User: A tryptophan lies on one strand of the BYS1 domain protein from Pleosporales, within the site where this nanobody is modelled.

Target: MTMIAQGRRHQNTNTKAFSFDNIRFKQYSNMLLNAITIVSLIAGAQAVGRAIVTNQCDAPIYLWSVGGSISDQKVITKDQSYSETFTKDPKSGGIALKMTTVEGGIFKPNVSQTIFAYNLDANQIWYDMTDIFGDGFAGRTMTLKPKDPACQSINWYGGKPTGGSQIKNCDASTDLELTFCTNHCLPSWCTCY

Starting nanobody: QVQLVESGGGLVQPGGSLRLSCAASGFSSSLSRIRGMGWFRQAPGQGLEAVAAISIFDGKTYYADSVKGRFTISRDNSKNTLYLQMNSLRAEDTAVYYCAALFSFAVGNPYAYDYWGQGTLVTVSS

This is the structural model for those sequences.
Amino acid sequence: MTMIAQGRRHQNTNTKAFSFDNIRFKQYSNMLLNAITIVSLIAGAQAVGRAIVTNQCDAPIYLWSVGGSISDQKVITKDQSYSETFTKDPKSGGIALKMTTVEGGIFKPNVSQTIFAYNLDANQIWYDMTDIFGDGFAGRTMTLKPKDPACQSINWYGGKPTGGSQIKNCDASTDLELTFCTNHCLPSWCTCY
Amino acid sequence: QVQLVESGGGLVQPGGSLRLSCAASGFSSSLSRIRGMGWFRQAPGQGLEAVAAISIFDGKTYYADSVKGRFTISRDNSKNTLYLQMNSLRAEDTAVYYCAALFSFAVGNPYAYDYWGQGTLVTVSS
């Protein structure tokens, strides 16, 4: 059998190698006997990807994962990352990763936030970015890049949001990585580090 | 960048009806990024309670158990206006009602909502 992953998490370490899992040992051998079927099932059945936030800025970034509840504050210092496995929140629908430059910032009035929003829906991951209460990351290039190269990136050069809605979707097996003060250069005018 | 203004609150007898409105205004680029809207309420001495929400992304609606079958959330996209039709009102529905806008997909969680209105008082009393 397939084990249903526990929806409640105390730790944000669901690896891309989520292989299955403690069940019946005879069940495991049956899966091997159906090689053609196993290949078809492996093609998309197992793991969803991760939302990753990487900080390449000198100053720390403060993050909260907001879904059915609100996480404790995460502090992402220079060259560190926060990640979580995509989850389908049965009550709220989706997850908002809210980020500020100010400690405790989502609980303080008028502190600007950048939001990396995602929604796991069946085998698709929908994602978007926006700012609220101003542009707290002005001057800091932000790049949301799917690991799957067929999927569209969101690029905010100098921290400037693109106009209008930019909801994107991708197969949910991809990781989505948002990097602040990105080293990923696009045109030749961009300074790489 | 988004302003929300509630209207339609007031005094009503038990069993009565009331319709709340919430007008959203601001830059068109900000308004186009709203992903959900909701109604929340706070009775004296109580915490904030989610009443109803609607996802603009997929059209799904969400209701607190206490209001299911009595309240209906709807919106008019062309006017950026959210409504709450409240029927069969009870004394326990007395609260300040807030409209809120969401820039993520987390429609059922008040902590995910980003912009809030000033509130409109609903009093259900004989």
């Amino acid at each position: 059998m397939t084990m249903i992953a526990q929806g409640r998490r105390h730790q944000n370490t669901n690896t891309k190698a989520f292989s299955f899992d403690n069940i019946r040992f005879k069940q495991y051998s049956n899966m091997l006997l159906n090689a053609i079927t196993i290949v078809s099932l492996i093609a998309g059945a197992q793991a969803v990807g991760r939302a990753i936030v990487t900080n390449q800025c000198d100053a720390p970034i403060y993050l909260w994962s907001v879904g059915g509840s609100i996480s404790d504050q995460k502090v992402i210092t220079k060259d560190q990352s926060y990640s979580e496995t995509f989850t389908k929140d049965p009550k709220s629908g989706g997850i908002a990763l809210k980020m500020t430059t100010v400690e405790g910032g989502i609980f303080k009035p008028n502190v600007s936030q950048t939001i990396f929003a995602y929604n796991l829906d069946a085998n698709q991951i929908w994602y978007d970015m926006t700012d609220i209460f101003g542009d707290g990351f002005a001057g800091r290039t932000m790049t949301l890049k799917p690991k799957d190269p067929a999927c569209q990136s969101i690029n905010w050069y100098g921290g400037k949001p693109t106009g209008g809605s930019q909801i994107k979707n991708c197969d949910a097996s991809t990781d989505l990585e948002l990097t602040f003060c990105t080293n990923h250069c696009l045109p030749s005018w961009c300074t790489c580090y | 960048q988004v302003q929300l203004v509630e209207s339609g609150g007031g005094l009503v007898q038990p069993g009565g009806s009331l319709r709340l409105s919430c007008a959203a205004s601001g830059f068109s680029s900000s308004l186009s990024r709203i992903r959900g809207m909701g109604w929340f309420r706070q009775a004296p001495g109580q915490g904030l309670e989610a009443v109803a929400a609607i996802s603009i992304f997929d059209g799904k609606t969400y209701y607190a158990d206490s209001v299911k079958g009595r309240f209906t959330i709807s919106r008019d996209n062309s006017k950026n206006t959210l409504y709450l039709q409240m029927n069969s009102l009870r004394a326990e529905d007395t609260a300040v009602y807030y409209c809120a806008a969401l820039f993520s997909f987390a429609v059922g969680n008040p902590y995910a909502y980003d912009y809030w209105g000033q509130g409109t008082l609903v009093t259900v009393s004989s």

How do the two meet?

Advisor: All structures and binding outcomes here are computed, not measured. Numbering runs sequentially along each chain, with no antibody scheme.

The tryptophan is target Trp126. Together with Ile167, it meets binder Phe57 of CDR2 and Phe105 of CDR3. Binder Arg35 and Asp114 form salt bridges with target Asp128 and Lys98, respectively.

User: What do Arg33Lys and Arg35Ser do in CDR1?

Advisor: They are expected to hurt greatly. Arg33 hydrogen-bonds to the backbone of target Thr162, while Arg35 engages Asp128, Ser165 and Ile167. The candidate cannot be placed reliably, so its contacts are unknown, though serine lacks arginine's reach and charge.

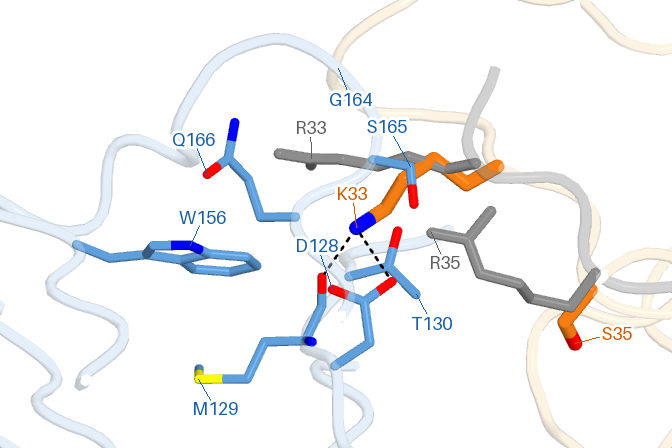
Arg33Lys and Arg35Ser near target Asp128, Met129 and Ser165, with old side chains gray, new ones orange and target residues blue. The close-ups each come from a single predicted structure, whose polar contacts are dashed; the description keeps to bonds found in a majority of the models.

User: And Leu102Ala with Ala106Val, in CDR3?

Advisor: This is a better predicted binder and becomes the current lead. Position 102 has no stable contact either way. Ala106 only grazes the target, whereas valine rests against its Gly67, Ile95 and Ala96. Fuller nonpolar packing may explain the gain, although neither mutation is tested alone.

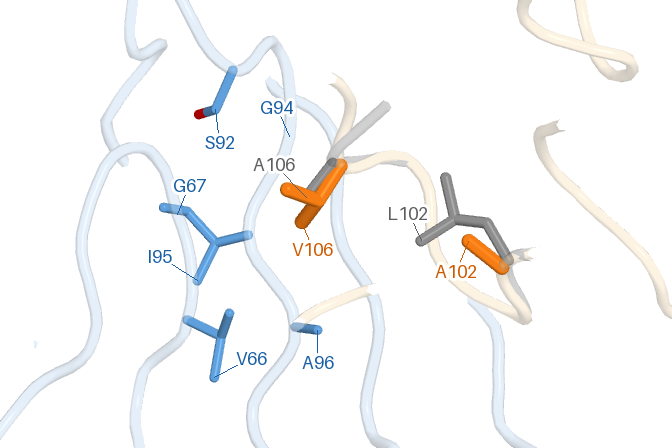
Ala106Val and Leu102Ala, with target Gly67, Ile95 and Ala96.

User: What about Arg35Met with Tyr111Ile in CDR3?

Advisor: The candidate is predicted to bind far more weakly. Isoleucine preserves the tyrosine's contacts with target Ile70, Phe107 and Lys98, and adds Val66. Methionine still touches target Ile167 but cannot form the Asp128 salt bridge, making the lost charge the likelier cause.

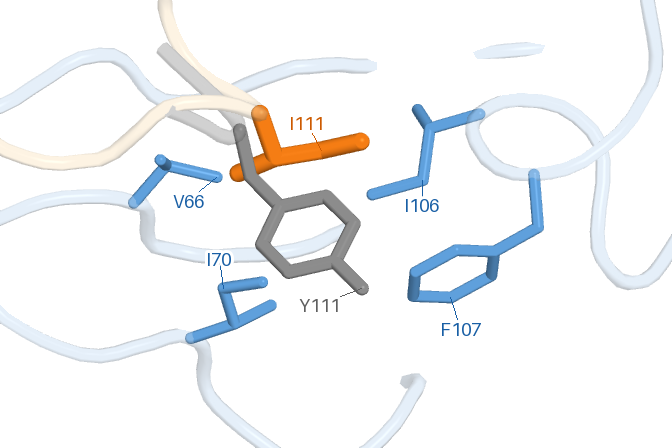
Tyr111Ile beside target Val66, Ile70 and Phe107.

User: How do Phe105Leu and Val106Tyr fare?

Advisor: The calculation strongly disfavors them. In the current lead, Phe105 spans target Ala117, Tyr118, Asn119, Trp126 and Ile167, with Val106 against Ile95 and Ala96. No dependable pose emerges for the candidate. Leucine may cover too little surface, or tyrosine may crowd valine's space.

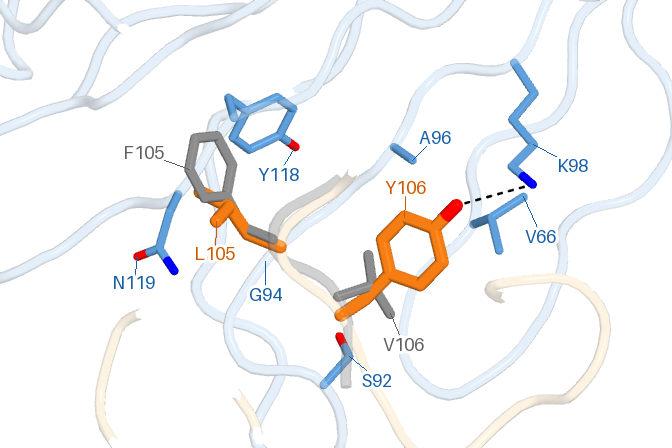
Val106Tyr and Phe105Leu among target Gly94, Ala96, Tyr118 and Asn119.

User: Arg33Ile with Tyr111Trp?

Advisor: That pair is far inferior by the score. Arg33 in the current lead hydrogen-bonds to the target backbone at Met129, Thr162 and Gly164, which isoleucine's side chain cannot do. Tryptophan adds bulk where tyrosine meets target Ile70 and Phe107, but the new arrangement is too uncertain to interpret.

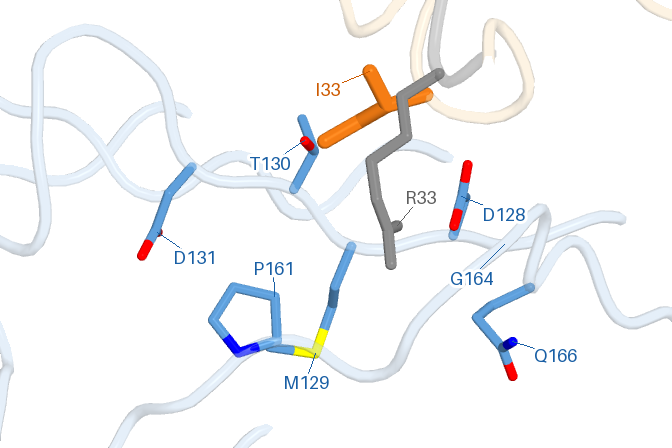
Arg33Ile laid onto the earlier pose, near target Asp128, Met129 and Gly164.

User: What happens with Phe57Asn and, in CDR3, Asp114Leu?

Advisor: They give a much poorer predicted binder, which docks differently. Asparagine gives up the packing against target Trp126 and Ile167. Leucine lies against target Ala117 and Thr130, replacing aspartate's Lys98 salt bridge and Ile132 contact. Either loss could matter.

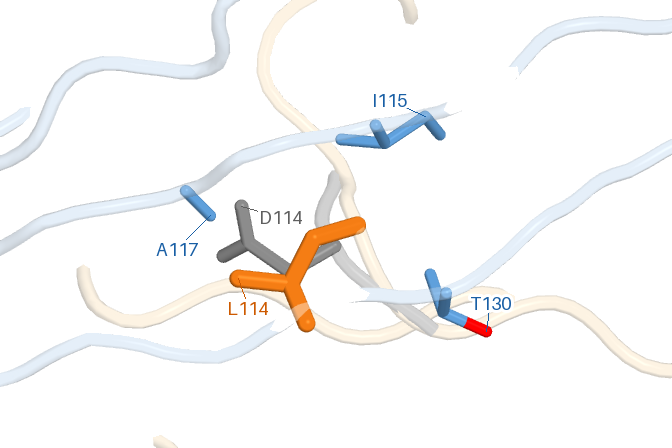
Asp114Leu near target Ile115, Ala117 and Thr130, with the old binder laid onto the new pose.

User: And Arg33Ser with Tyr62Trp in CDR2?

Advisor: These are expected to hurt. Serine only brushes target Thr130, without arginine's backbone hydrogen bonds, and binder Phe105 leaves target Ala117 as the pose shifts. Neither residue at 62 makes a lasting contact, which points toward the shortened side chain at 33.

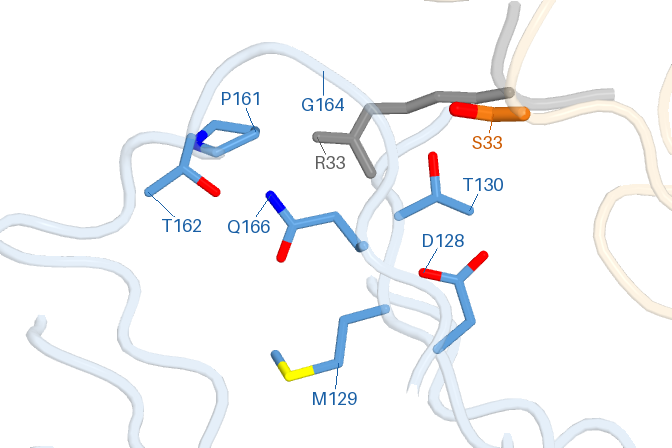
Arg33Ser with target Met129, Thr130, Thr162 and Gly164.

User: How about Asn109Val and Asp114Tyr, both in CDR3?

Advisor: Predicted binding is much weaker. Asn109 hydrogen-bonds to the backbone of target Gly67 and Ser69, and Asp114 pairs with Lys98. The candidate has no trustworthy placement, but valine lacks the amide and tyrosine the charge that those contacts use.

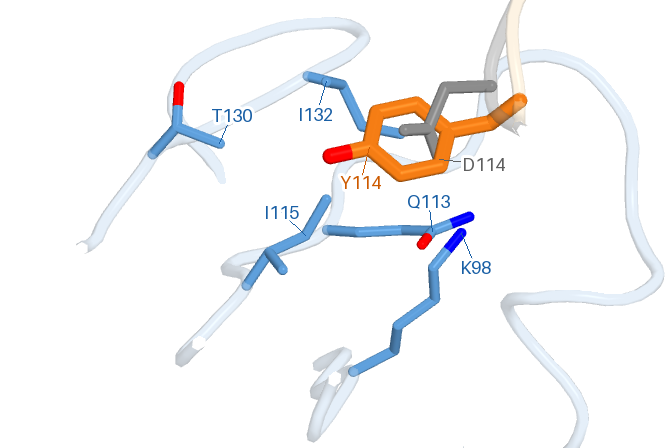
Asp114Tyr laid onto the earlier pose, near target Lys98 and Ile132.

User: What if Asn109Val comes with Tyr115Asp in the same loop?

Advisor: The candidate is inferior by the score. Valine merely skims target Gly67 and Gly68, and aspartate keeps little of tyrosine's packing against target Phe133. The pose shifts: binder Tyr111 gains hydrogen bonds to the target backbone while Arg33 loses its own, so the cost may extend beyond CDR3.

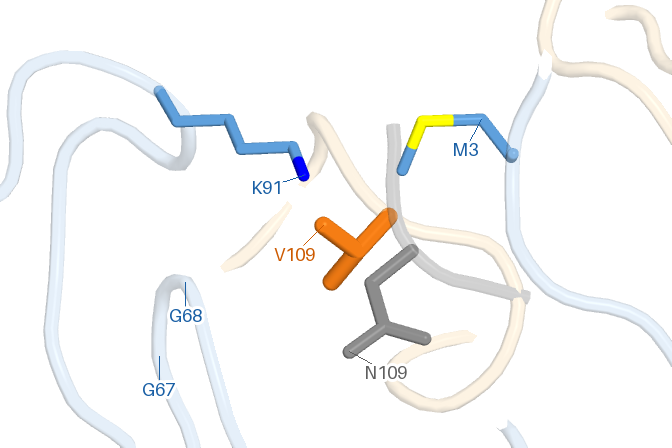
Asn109Val near target Gly67 and Gly68, with the old binder laid onto the new pose.

User: Phe103Met and Pro110Arg, also in CDR3?

Advisor: This candidate is predicted to bind more tightly and takes over as the current lead. Methionine, hydrophobic but more flexible, keeps phenylalanine's contacts with target Thr130 and Ile132. Position 110 has no consistent partner before or after. The pose shifts, and the contacts at these two positions do not explain the gain.

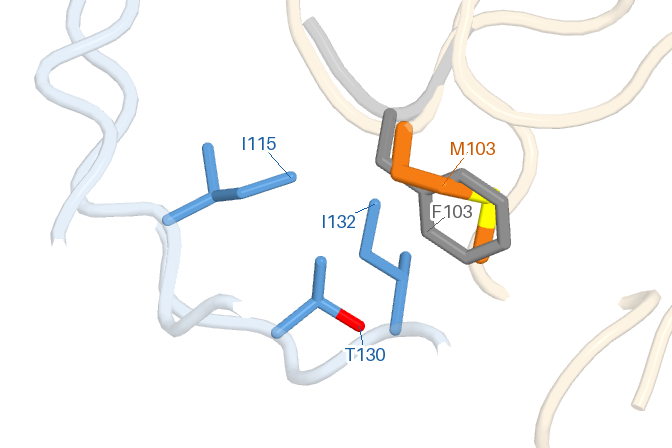
Phe103Met near target Thr130 and Ile132, with the old binder laid onto the new pose.

User: What follows from Arg33Tyr with Val107Glu in CDR3?

Advisor: They are heavily disfavored by the calculation. In the current lead, Arg33 has a salt bridge to target Asp128 as well as backbone hydrogen bonds, while binder Val107 hardly reaches target Ser92. The candidate's pose is unresolved, but tyrosine could not supply that positive charge.

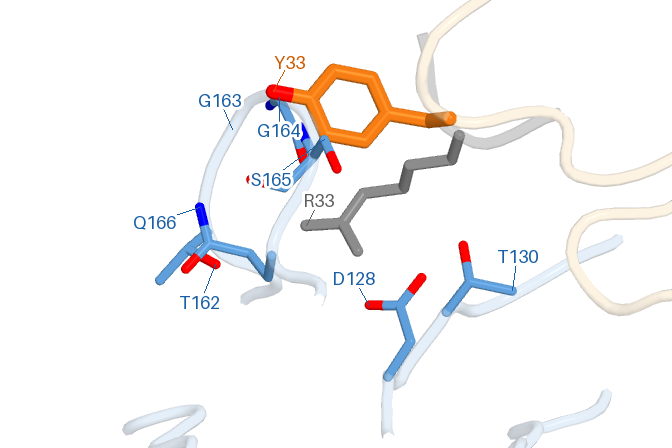
Arg33Tyr laid onto the earlier pose, near target Asp128 and Thr162.

User: And Tyr62Phe in CDR2 with Tyr113Phe in CDR3?

Advisor: Predicted binding is essentially unchanged, so the current lead stays. Position 62 goes from grazing target Lys91 to packing against Lys91 and Ser92, while 113 still only brushes target Lys98. Neither hydroxyl appears important.

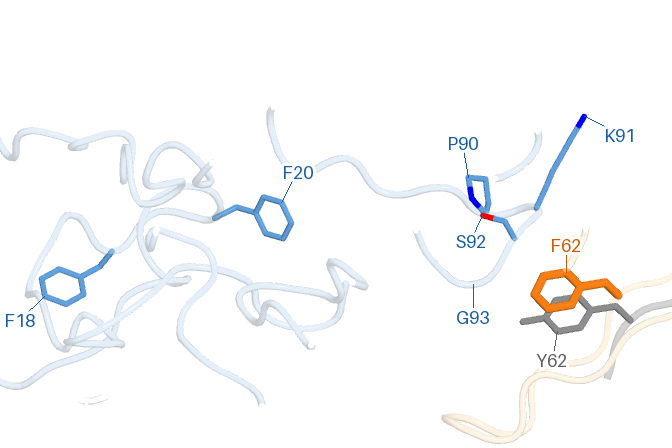
Tyr62Phe beside target Lys91 and Ser92.

User: What do Arg35Gln and Phe105Ala do?

Advisor: They are expected to hurt badly. Glutamine loses the links to target Asp128 and Ser165 and scarcely reaches Ile167. Alanine trades the ring's broad packing for glancing contacts around target Gly94 and Asn119. Both losses probably contribute.

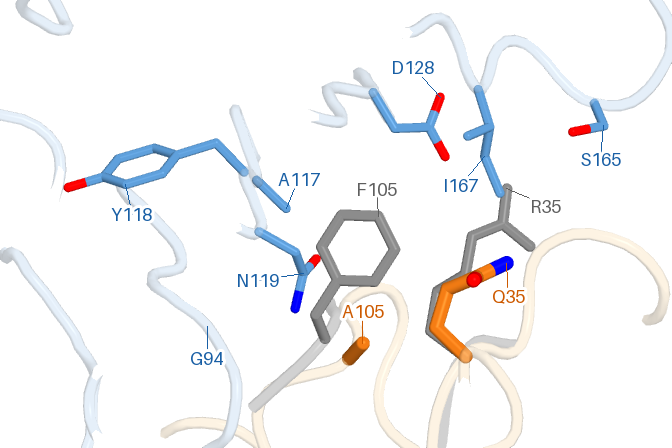
Phe105Ala and Arg35Gln with target Asn119, Asp128 and Ile167.

User: Ser104Trp with Asn109Thr, in CDR3?

Advisor: By the score, this is far inferior. Where serine makes only light contact, tryptophan lies against target Gly94, Ile95, Ala117 and Tyr118 and hydrogen-bonds to the Tyr118 backbone. However, binder Phe105 loses Ala117 and Tyr118, suggesting that the rings compete for one surface. Threonine also drops Asn109's hydrogen bonds to target Gly67 and Ser69.

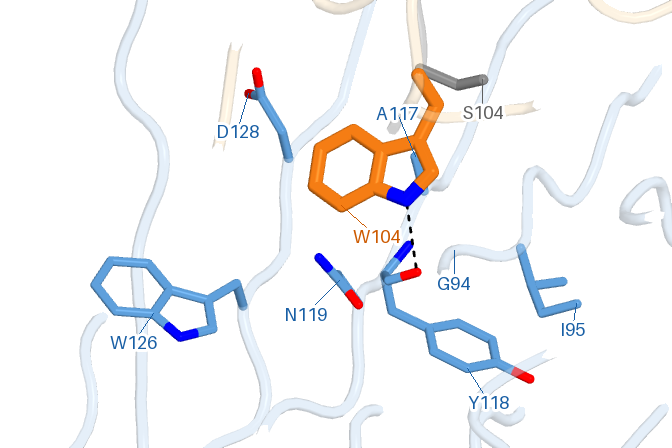
Ser104Trp among target Gly94, Ile95, Ala117 and Tyr118.

User: How does Ser32His in CDR1 fare with Tyr111Leu?

Advisor: The result is a poorer predicted binder. Histidine loses serine's faint contact with target Gly164. Leucine keeps target Ile70, but the Phe107 packing and the backbone hydrogen bond to Lys98 disappear, perhaps with too little in return.

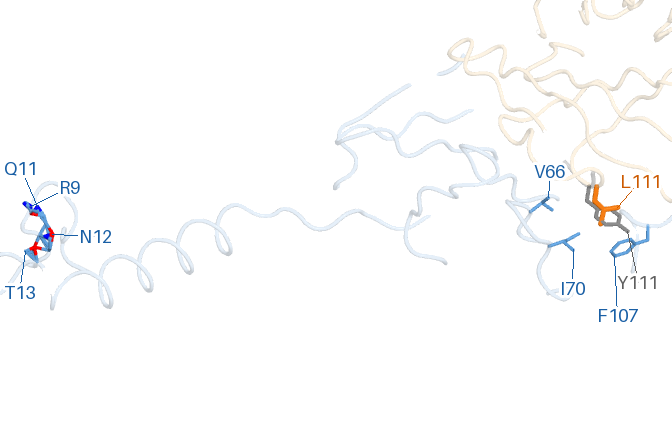
Tyr111Leu near target Val66, Ile70 and Phe107.

User: And Arg35Leu with Phe105Pro?

Advisor: This pair is predicted to bind much more weakly. Leucine retains target Ile167 but not Asp128 or Ser165, again suggesting that packing cannot replace arginine's polar tip. Proline only skims target Ser92 and Ala117, giving up the ring's contact with Trp126.

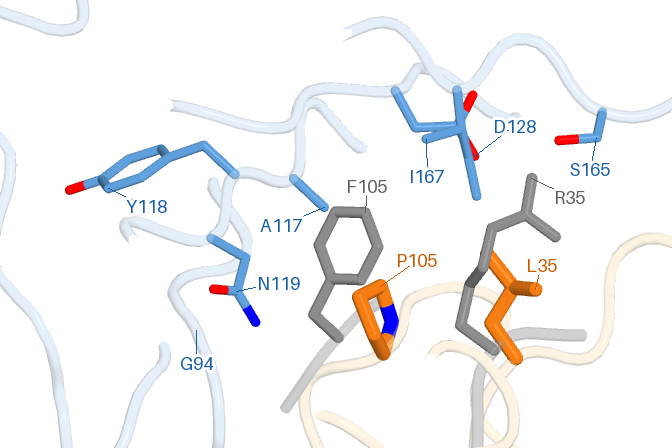
Phe105Pro and Arg35Leu with target Ala117, Asp128 and Ile167.

User: What about Arg33Trp and Tyr62Ile?

Advisor: The calculation disfavors them by a wide margin. Tryptophan settles against target Gly164, Ser165 and Gln166, which apparently cannot make up for arginine's salt bridge and hydrogen bonds. Position 62 just grazes target Lys91 either way.

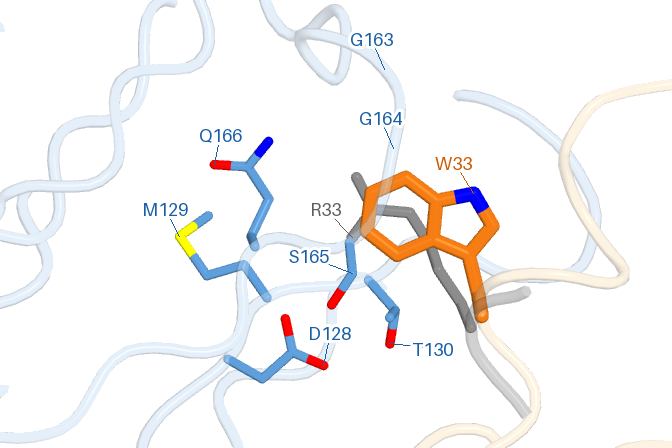
Arg33Trp beside target Asp128, Gly164, Ser165 and Gln166.

User: Tyr111Asn with Ala112Gly, in CDR3?

Advisor: This candidate is superior by the score and becomes the current lead. Asparagine gives up target Phe107 and Lys98 but keeps Ile70 and hydrogen-bonds to the backbone of Gly67 and Gly68. Glycine sheds alanine's light contacts with target Val66 and Lys98, and binder Asn109 exchanges its Gly67 bond for packing against target Ser92. A small amide may suit the accessible backbone of this glycine-rich loop, though flexibility from Gly112 could also contribute.

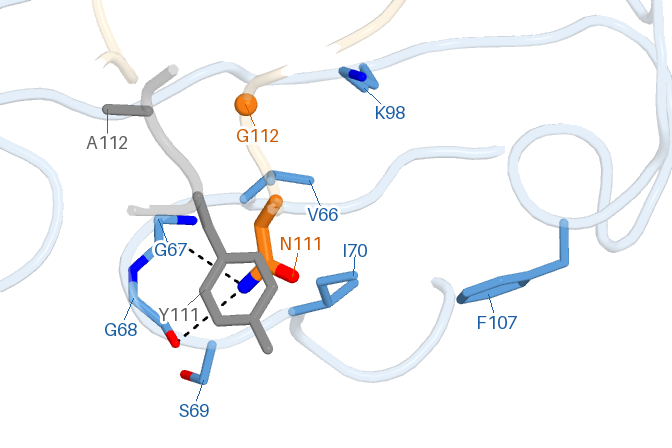
Tyr111Asn and Ala112Gly with target Gly67, Gly68, Ile70 and Lys98.

User: Which design is best overall?

Advisor: That one, a far better predicted binder than the start, with a confidently modelled interface. It carries Leu102Ala, Phe103Met, Ala106Val, Pro110Arg, Tyr111Asn and Ala112Gly, all in CDR3.

Final nanobody: QVQLVESGGGLVQPGGSLRLSCAASGFSSSLSRIRGMGWFRQAPGQGLEAVAAISIFDGKTYYADSVKGRFTISRDNSKNTLYLQMNSLRAEDTAVYYCAAAMSFVVGNRNGYDYWGQGTLVTVSS

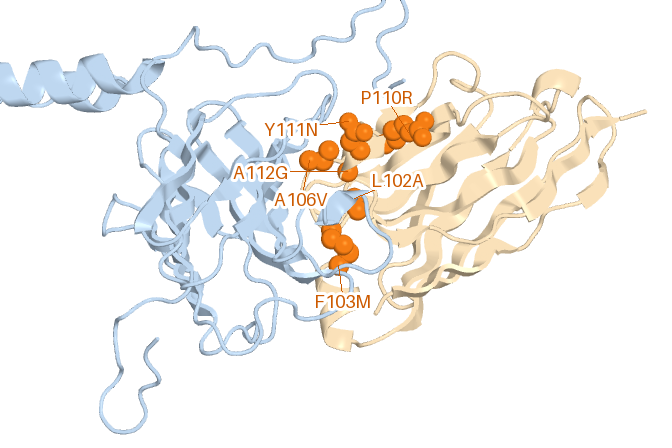
The whole final complex, with the target pale blue, the binder pale orange and side chains that differ from the start as orange spheres.

User: What does this target want from a binder?

Advisor: The mutations come in pairs, so preferences at single positions are inferences. The predictions favor arginine at binder 33 and 35, the first donating hydrogen bonds to the target backbone at Met129 and Thr162, the second pairing with Asp128. Every candidate replacing either fares worse. They also favor phenylalanine at binder 57 and 105 over target Trp126 and Ile167, aspartate at 114 opposite target Lys98, and tyrosine at 115 against target Phe133.

Elsewhere in CDR3, they favor modest side chains: valine at 106 against target Ile95 and Ala96, methionine at 103 on target Ile132, and asparagines at 109 and 111, followed by glycine, along the target loop around Gly68.

They disfavor removing the salt bridges, shrinking Phe105, or placing large aromatics beside it at 104 or 106. Added packing is not expected to help when it costs a charge pair or displaces a well-seated ring.